Target, DUF86 domain-containing protein from Leptospira (possibly one domain of it): MDNKVQYLNQIIEIIDTKVTTFKQNKSRMHTTNYTAEKQVLTRTIEDAIKLAEDIKPVPFSLISDLKALIKQL
Starting binder, an antibody Fv with heavy and light variable domains: VH: QVQLVESGPGLVQPSQSLSITCTVSGFGLLLTFIHWVRQSPGKGLEWLGVIEANGNTAYNAAFISRLSITKDNSKSQVFFKMNSLQPNDTAVYYCDRRNYLPGDPDYWGQGTLVTVSA VL: DVLMTQSPLSLPVSLGDQASISCRSSQTLLHSDGNNYLEWYLQKPGQSPKLLIYKGSNRVYGVPDRFSGSGSGTDFTLKISRVEAEDLGVYYCFQTLHTPLTFGGGTKLEIK

Backbone model:
């Protein structure tokens, strides 16, 4: 069992949920809240990418998908 | 909390199309793989295909000419469509959630029985 | 397609016994990354399958340590060191290296 993998899976699920909610709600958000939330989500995703780069073998597909999510915010 | 629910027609006439909706809750579809599997009394478990986090699909070659899997991430729904059903397509159809990285439990819907009348 | 052959088809046991289930694939499941792309599932009556073992020998989080997977390449074994009532059902092996992904025919673990 790889504790890094379990931890990263939990973060991935959180990211997925928060980005999904963010996309659903962004047309209704005040501009200041939108900018702040986008910045927080971007950092969270970037941190997940750093964790993923430390996994062996490196999960390049996951990293690519996480980078694509940042562009969709 | 994590839940998948398949919703399908129950009874289908021969040569007709099957549409099943997998509705998920407790997780999102942006970073999740959804597999489709069916189970019949005589043939056991058969893998049908997968829709990946990025929306790409892979299909079992035996079904590729008549199978389409799509999704709507914002609705938390995955759509399974299979054309030209025959009686040997009678089975319980499941959607199955896989984490991007292995090691955590998988989650399956309870399945929906599809019967193709003889 | 990769043929997955399980034996036995039915395995009667008494509670507390050790059980051993075999799975053989028609092609190697050992990838160049050093991993075996073989999974084990349990399906209890009236339930969906549940993943127990991934990559040949790794227990999914929450699976009791009385379950162990072993083997490499084309020959794999699932062992249950002390069978409990909750372990009864049908066990499937599943290969994830070659498209289409394929299941074994199942092994029913049942009380003598």
């Amino acid at each position: 069992m790889d504790n890094k993998v379990q931890y990263l899976n939990q973060i991935i699920e959180i990211i997925d949920t928060k980005v999904t909610t963010f996309k659903q709600n962004k047309s209704r958000m005040h501009t200041t809240n939108y900018t702040a939330e986008k910045q927080v989500l971007t950092r969270t995703i970037e941190d997940a990418i750093k964790l993923a780069e430390d996994i062996k073998p490196v999960p390049f597909s996951l990293i690519s998908d996480l980078k694509a999510l940042i562009k969709q915010l | 909390q994590v839940q998948l629910v398949e919703s399908g027609p129950g009874l289908v006439q021969p040569s007709q199309s099957l549409s099943i909706t997998c509705t998920v809750s407790g997780f999102g579809l942006l970073l999740t793989f959804i597999h489709w599997v069916r189970q019949s009394p005589g043939k056991g478990l058969e893998w049908l295909g997968v829709i990946e986090a990025n929306g790409n699909t892979a299909y079992n070659a035996a079904f590729i000419s008549r199978l389409s899997i799509t999704k709507d991430n914002s609705k938390s729904q995955v759509f399974f469509k299979m054309n030209s059903l025959q009686p040997n397509d009678t089975a319980v159809y499941y959607c199955d959630r896989r984490n991007y990285l292995p090691g955590d439990p998988d989650y399956w819907g309870q399945g929906t029985l599809v019967t193709v009348s003889a | 397609d990769v043929l997955m052959t399980q034996s036995p088809l039915s395995l009667p046991v008494s509670l507390g016994d050790q059980a051993s289930i075999s799975c053989r694939s028609s092609q190697t499941l050992l990838h160049s990354d050093g991993n075996n792309y073989l999974e084990w599932y349990l399906q209890k009556p009236g339930q969906s399958p549940k993943l127990l073992i991934y990559k040949g020998s790794n227990r999914v989080y929450g699976v009791p340590d009385r379950f162990s997977g072993s083997g490499s390449g084309t020959d794999f074994t699932l062992k249950i060191s002390r069978v409990e009532a909750e372990d009864l059902g049908v066990y499937y092996c599943f290969q994830t290296l070659h498209t289409p992904l394929t299941f074994g025919g199942g092994t029913k673990l049942e009380i003598k």

The site on the target was mostly helical. Residues from D2 to Q24 supplied one part of it and residues from S61 to L69 another, with I55 and P59 contributing from loops. Its middle was greasy (V5, L8, I12, I15, V19, L62, L66, L69), and the acidic residues E13, D16 and D65 lay among these. Binder residues were numbered sequentially along each chain.

The starting binder worked mainly through its heavy chain. In CDR-H1, L31 sat among I12, I15, L66 and L69, L30 lay against V19, T20 and L69, and the backbone of this loop hydrogen-bonded to D16. In CDR-H3, R97 formed a salt bridge with E13, Y100 lay on S61 and L62 and hydrogen-bonded to D65, L101 filled a pocket near V5, L8, P59 and L62, and D104 hydrogen-bonded to N9. From the light chain, Y61 touched M1 and Q6. This design was the first incumbent. Everything below, structures and changes in binding alike, was computed by a prediction model, not measured, and real binding may differ.

The first variant carried two CDR-H3 substitutions, heavy R97A and heavy L101S. In the event of both, affinity for the target was predicted to fall sharply, so the incumbent stood. R97 had paired with E13, and L101 had covered V5, L8, P59 and L62. Alanine has no charge to offer E13, and serine is small and polar for a greasy pocket. Either loss could have mattered; the pair was not separated, and the model gave no dependable placement for the variant.

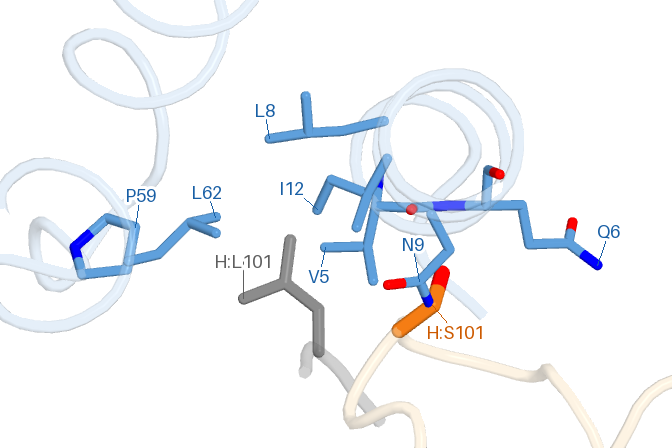
Close-up of heavy L101S laid onto the earlier design's pose, old side chain gray, new one orange, and target residues including V5, L8, P59 and L62 blue. These views use one predicted model apiece and draw its polar contacts as dashes; the text goes by what most predictions agree on, which may be fewer bonds.

The second variant had one substitution, heavy L101I. Bearing it, the binder was predicted to bind the target more strongly, and it became the incumbent. Isoleucine kept every contact listed for leucine: V5, L8, P59 and L62 around the side chain, and the backbone hydrogen bond to N9. Both side chains are greasy and equal in size, differing only in where they branch. The contacts did not explain the gain.

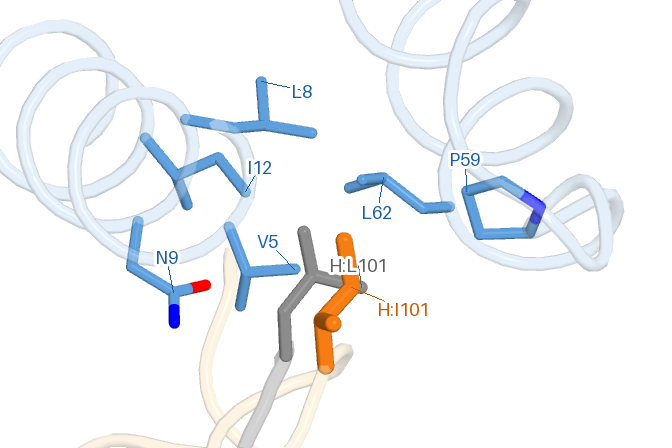
Close-up of heavy L101I with target residues V5, L8, N9, I12, P59 and L62.

Next came heavy L29H in CDR-H1 with heavy D104Q in CDR-H3. This variant was expected to lose a great deal of affinity, and the incumbent was kept. L29 had made only slight contact with D16, while D104 had hydrogen-bonded to N9. Glutamine can also hydrogen-bond, but it is longer and uncharged. With no trustworthy pose for the variant and two changes made at once, the cause stayed open.

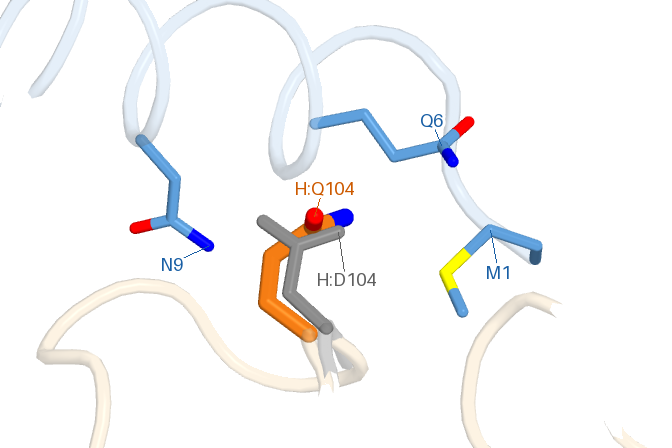
Close-up of heavy D104Q laid onto the earlier design's pose, with target residues M1, Q6 and N9.

The binder was then altered by heavy G28R alone, in CDR-H1. Its grip on the target was thereby predicted to loosen severely, and the substitution was dropped. G28 had grazed D16, so a positive charge there might have looked attractive. Arginine is also far larger than glycine, though, and probably did not fit where the loop ran close to the target. The model did not settle on a pose.

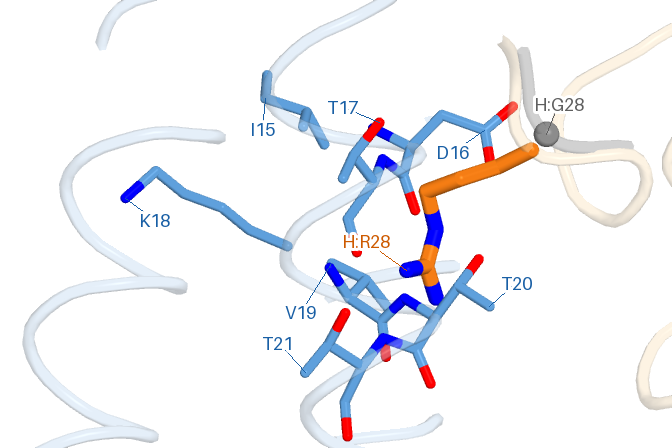
Close-up of heavy G28R laid onto the earlier design's pose, with target residues including D16, T17 and T20.

Another two-part variant joined heavy L29Y in CDR-H1 to heavy G103Q in CDR-H3. In the event of this pair, affinity was predicted to drop steeply, and the incumbent remained. L29 had lightly touched D16, and G103 had lightly touched M1. Both replacements were larger than what they replaced, which may have strained a close fit. No reliable interface was modelled, and the two effects could not be told apart here.

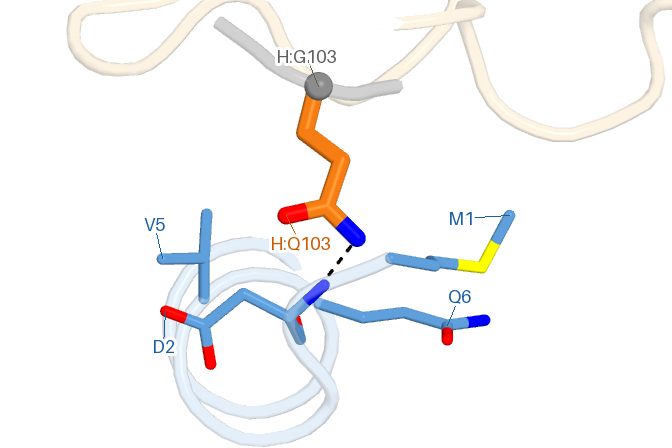
Close-up of heavy G103Q with target residues M1, D2, V5 and Q6.

Heavy L30T in CDR-H1 and heavy N99R in CDR-H3 were tried together. Bearing both substitutions, the binder was predicted to bind the target far more strongly, and it became the incumbent. At position 30, threonine gave up the contacts with V19 and T20, kept L69, and added a side-chain hydrogen bond to D16 beside the existing backbone one. At position 99, arginine still lay on N9 and gained a salt bridge with E13. T32 also picked up a hydrogen bond to D16, while I101 lost its contact with L8. The new opposite-charge pairing with E13 was a plausible source of the gain, but the variant did not isolate it.

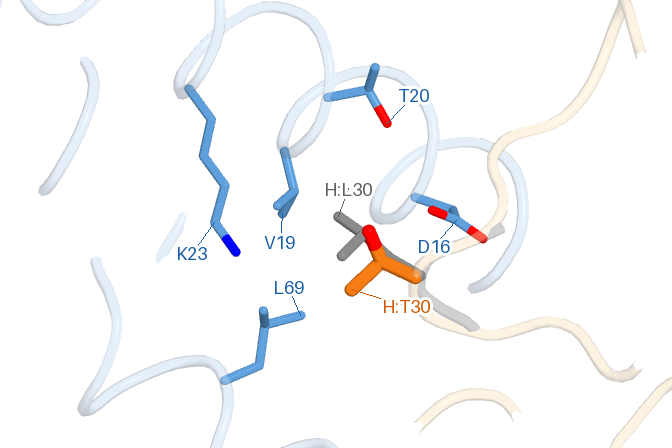
Close-up of heavy L30T with target residues D16, V19, T20, K23 and L69.

In CDR-H3, heavy I101L was combined with heavy G103Q. This variant was expected to lose affinity, and the incumbent was retained. The contacts suggested otherwise: L101 regained L8 while keeping V5, P59 and the backbone bond to N9, Q103 reached M1, D2 and V5 and hydrogen-bonded to the backbone of D2, and R99 added a bond to the backbone of N9. More contacts did not mean a better prediction, and nothing in the list explained the loss.

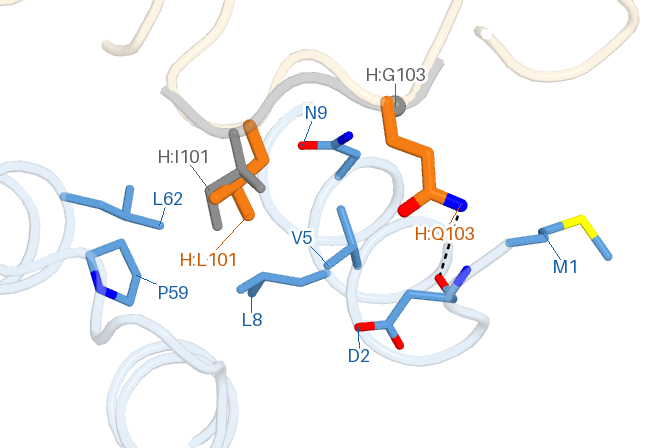
Close-up of heavy I101L and heavy G103Q with target residues M1, D2, V5, L8, N9, P59 and L62.

Three CDR-H1 substitutions followed at once: heavy G26A, heavy G28R and heavy L31Q. The binder's grip was thereby predicted to be loosened drastically, and the incumbent stood. G26 had skimmed E13, G28 had skimmed D16, T17 and T20, and L31 had sat among I12, I15, L66 and L69. Glutamine is polar and suits such greasy surroundings poorly. Still, G28R had already been predicted to be very damaging by itself, so the share due to the other two was unknown.

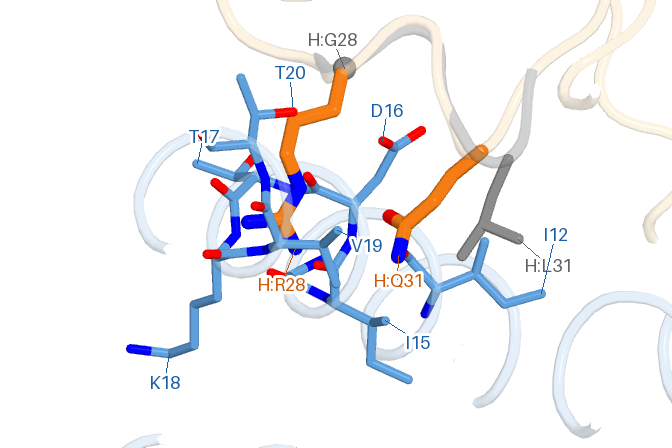
Close-up of heavy L31Q and heavy G28R laid onto the earlier design's pose, with target residues including I12, I15, D16 and T20.

Heavy G26R was then paired with heavy L31H, again in CDR-H1. In the event of these two, affinity for the target was predicted to fall heavily, and neither was carried forward. Arginine put a long charged chain where glycine had passed close to E13, and histidine put a polar ring where leucine had filled the greasy patch. The second change looked the more costly on polarity, but the pair was never split and the pose was unreliable.

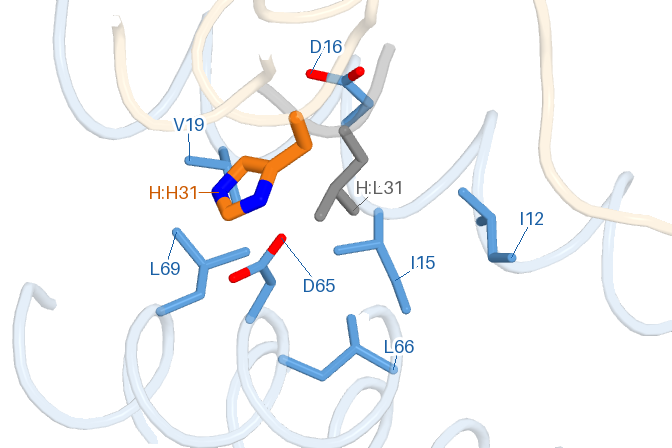
Close-up of heavy L31H laid onto the earlier design's pose, with target residues I12, I15, D16, V19, D65, L66 and L69.

A single substitution, heavy G28Y, came next. Bearing it, the binder was predicted to bind the target much less strongly, so the incumbent was unchanged. Here the model did show contacts: Y28 lay against D16, T17 and T20, which glycine had only grazed. In exchange, the L31 backbone and T32 lost their hydrogen bonds to D16, and the S74 backbone lost its bond to Q24. The bulky ring had probably pushed the loop out of its earlier fit.

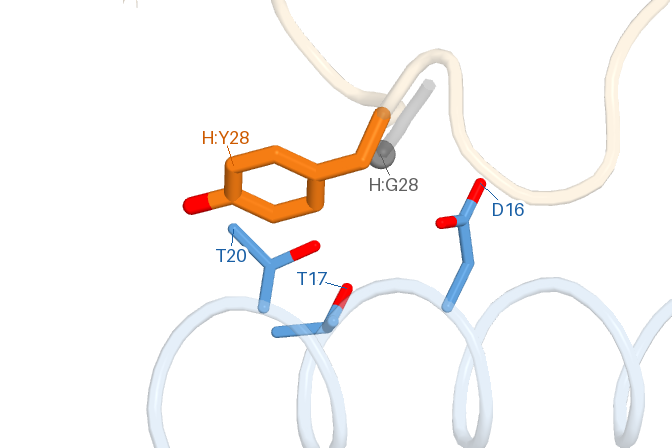
Close-up of heavy G28Y with target residues D16, T17 and T20.

Heavy D104T in CDR-H3 was joined to light Y61K in CDR-L2. The variant was expected to lose affinity, and the incumbent was kept. D104 had hydrogen-bonded to N9, whereas T104 merely lay against it. Y61 had rested on Q6, whereas K61 held no steady contact. T30 also lost its side-chain bond to D16, and R99 its packing on N9. The shorter, uncharged threonine may have been a poorer partner for N9, but the lysine could equally have contributed.

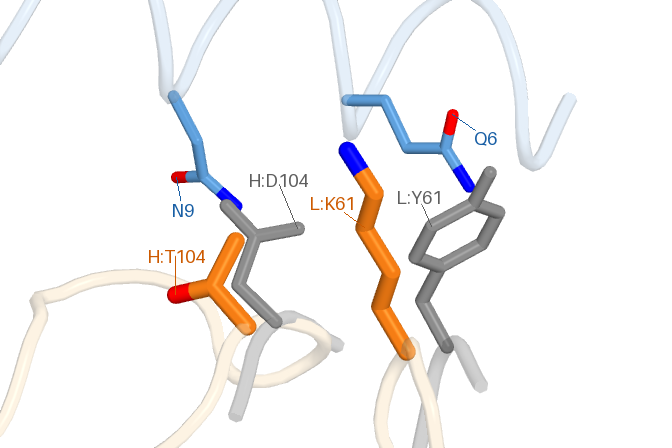
Close-up of heavy D104T and light Y61K with target residues Q6 and N9.

The binder was next altered by heavy L31Y in CDR-H1 and heavy D104W in CDR-H3. Its grip on the target was thereby predicted to weaken greatly, and the incumbent stood. L31 had been enclosed by I12, I15, D16, L66 and L69, and D104 had been bonded to N9. Tyrosine and tryptophan are both much bulkier than the residues they replaced, and probably too large for these places. No dependable pose emerged to show which mattered more.

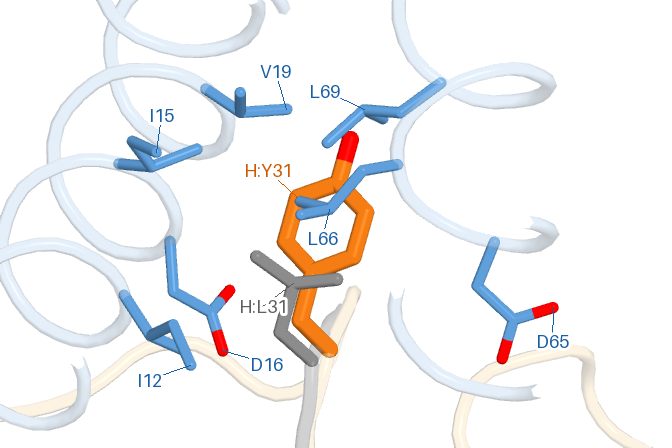
Close-up of heavy L31Y laid onto the earlier design's pose, with target residues I12, I15, D16, V19, D65, L66 and L69.

Heavy I101L was then tested by itself. In the event of this substitution, affinity was predicted to stay about where it was, and the incumbent was kept. Leucine touched V5, L8 and P59, one residue more than isoleucine, with the same backbone bond to N9. Two greasy side chains of equal size were apparently interchangeable here. By comparison, the earlier loss with I101L plus G103Q pointed to G103Q, or to the combination.

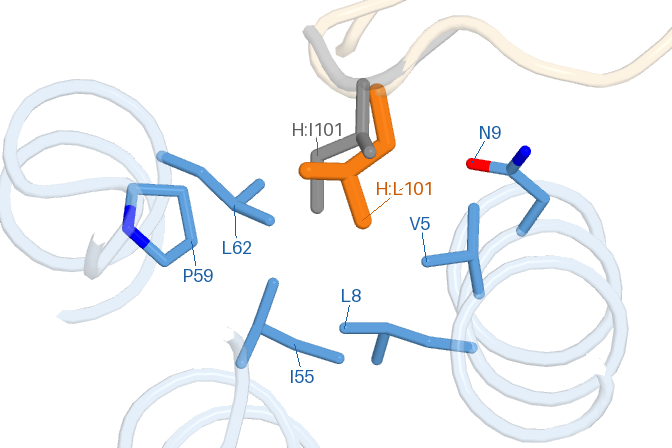
Close-up of heavy I101L with target residues V5, L8, N9, I55, P59 and L62.

The same heavy I101L was next combined with heavy G28P in CDR-H1. Bearing both, the binder was predicted to bind the target far less strongly, and the incumbent remained. I101L had just been predicted to be nearly neutral, so G28P was the likely cause. Proline is much more rigid than glycine and may not have allowed the loop its former shape. The modelled interface was too uncertain to check this.

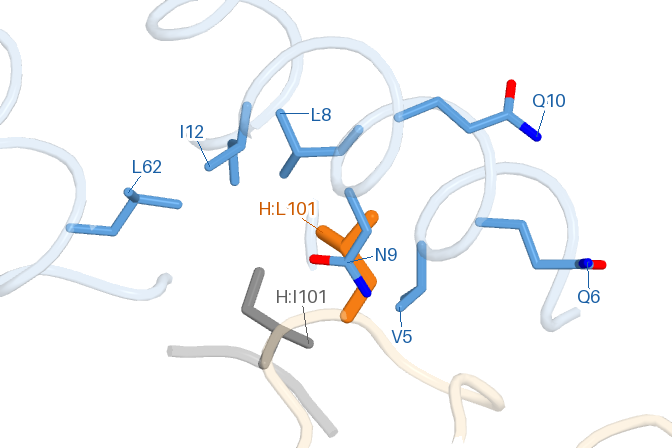
Close-up of heavy I101L laid onto the earlier design's pose, with target residues including V5, L8, N9 and L62.

Three heavy-chain substitutions came together: T30L in CDR-H1, with R98K and G103Q in CDR-H3. The variant was expected to gain affinity and became the incumbent. L30 kept its backbone bond to D16, gave up threonine's side-chain bond, and packed on D16, V19 and L69. Position 98 had no steady target contact before or after. Q103 now rested on V5. Losses occurred too, including the T32 bond to D16 and the R97 salt bridge with E13. Greasy leucine suited V19 and L69, a possible part of the gain, but credit could not be divided among the three.

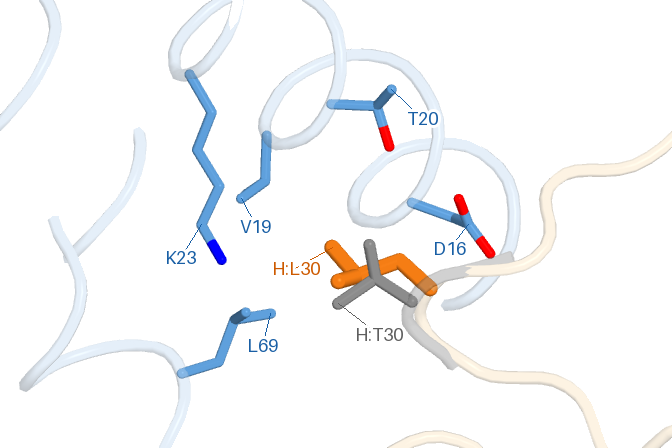
Close-up of heavy T30L with target residues D16, V19, T20, K23 and L69.

The binder was then altered by heavy L30Y in CDR-H1 and light N35T in CDR-L1. Its grip on the target was thereby predicted to tighten, and both substitutions were carried forward. Y30 kept the backbone bond to D16 and spread over V19, T20, K23 and L69. T32 regained its bond to D16, as did the S74 backbone its bond to Q24. N35 had only brushed P57, and T35 made no steady contact. The larger aromatic side chain probably helped by covering more of the target, though N35T was not tested separately.

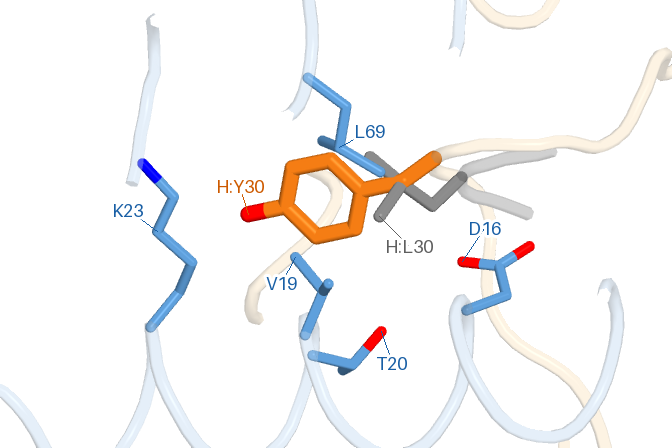
Close-up of heavy L30Y with target residues D16, V19, T20, K23 and L69.

Heavy L29Y returned, this time alone. In the event of this substitution, affinity for the target was predicted to fall severely, and the incumbent stood. The backbone at position 29 still bonded to D16 and added T20, but R99 lost both its packing on N9 and its bond to the N9 backbone. Tyrosine's extra bulk may have shifted the fit. The result also made L29Y a sufficient explanation for its earlier failure alongside G103Q.

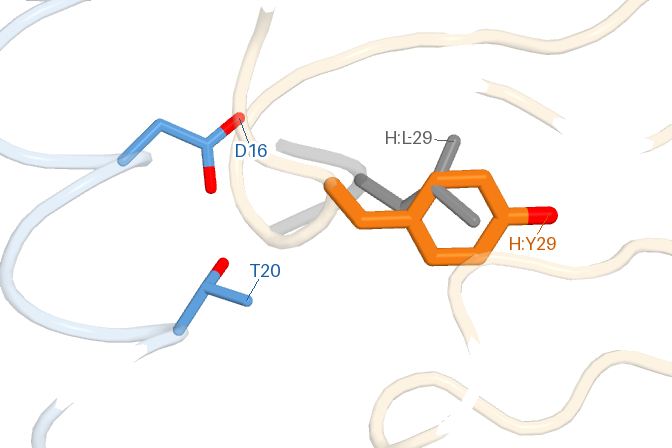
Close-up of heavy L29Y with target residues D16 and T20.

The best design overall was therefore the one carrying heavy L30Y, R98K, N99R, L101I and G103Q with light N35T, predicted to bind far more strongly than the start: VH: QVQLVESGPGLVQPSQSLSITCTVSGFGLYLTFIHWVRQSPGKGLEWLGVIEANGNTAYNAAFISRLSITKDNSKSQVFFKMNSLQPNDTAVYYCDRKRYIPQDPDYWGQGTLVTVSA VL: DVLMTQSPLSLPVSLGDQASISCRSSQTLLHSDGTNYLEWYLQKPGQSPKLLIYKGSNRVYGVPDRFSGSGSGTDFTLKISRVEAEDLGVYYCFQTLHTPLTFGGGTKLEIK

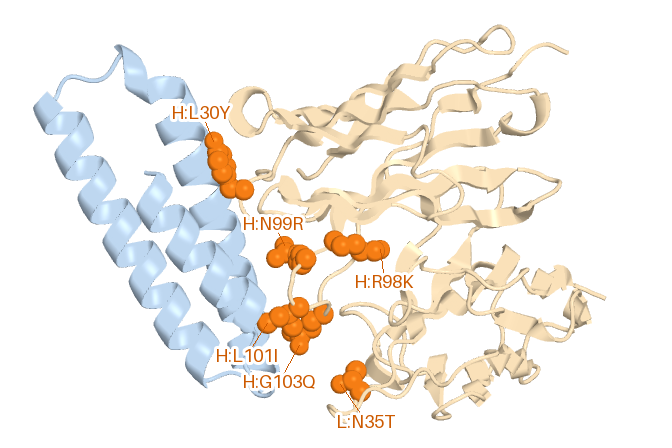
The whole final complex, target pale blue and binder pale orange, with the side chains that differ from the start as orange spheres.

Taken together, the predictions favored a binder that held this target through CDR-H1 and CDR-H3 of the heavy chain. Position 31 sat in the greasy patch of I12, I15, L66 and L69. Leucine was the residue to keep there, since glutamine, histidine and tyrosine appeared only in variants that failed badly, though always with other changes. Position 30 was more tolerant: threonine, leucine and tyrosine all appeared in improved designs, and tyrosine, reaching V19, T20, K23 and L69, was in the best one.

Positions 28 and 29 called for restraint. At 28, glycine was favored over arginine and tyrosine, each predicted to be very harmful alone, and probably over proline. At 29, leucine was favored over tyrosine, with histidine doubtful because it was tried only in a pair. The acidic D16 nearby did not make a positive charge at 28 welcome.

In CDR-H3, arginine at 99 was favored for its pairing with E13, although it arrived together with L30T. Arginine at 97 could pair with E13 too, and its removal was tested only alongside L101S. Position 101 wanted a greasy, medium-sized side chain, either isoleucine or leucine. Aspartate at 104, bonded to N9, was best left alone, because glutamine, threonine and tryptophan all came in weaker variants, none of them tested singly. Glutamine at 103 gave mixed results: it was in the best design, touching D2 and V5, but also in a weaker one where I101L was probably not to blame. Y100, on S61, L62 and D65, was never varied and was simply retained.

Above all, the predictions advised against adding bulk where CDR-H1 passed close to the target, even when it brought new contacts.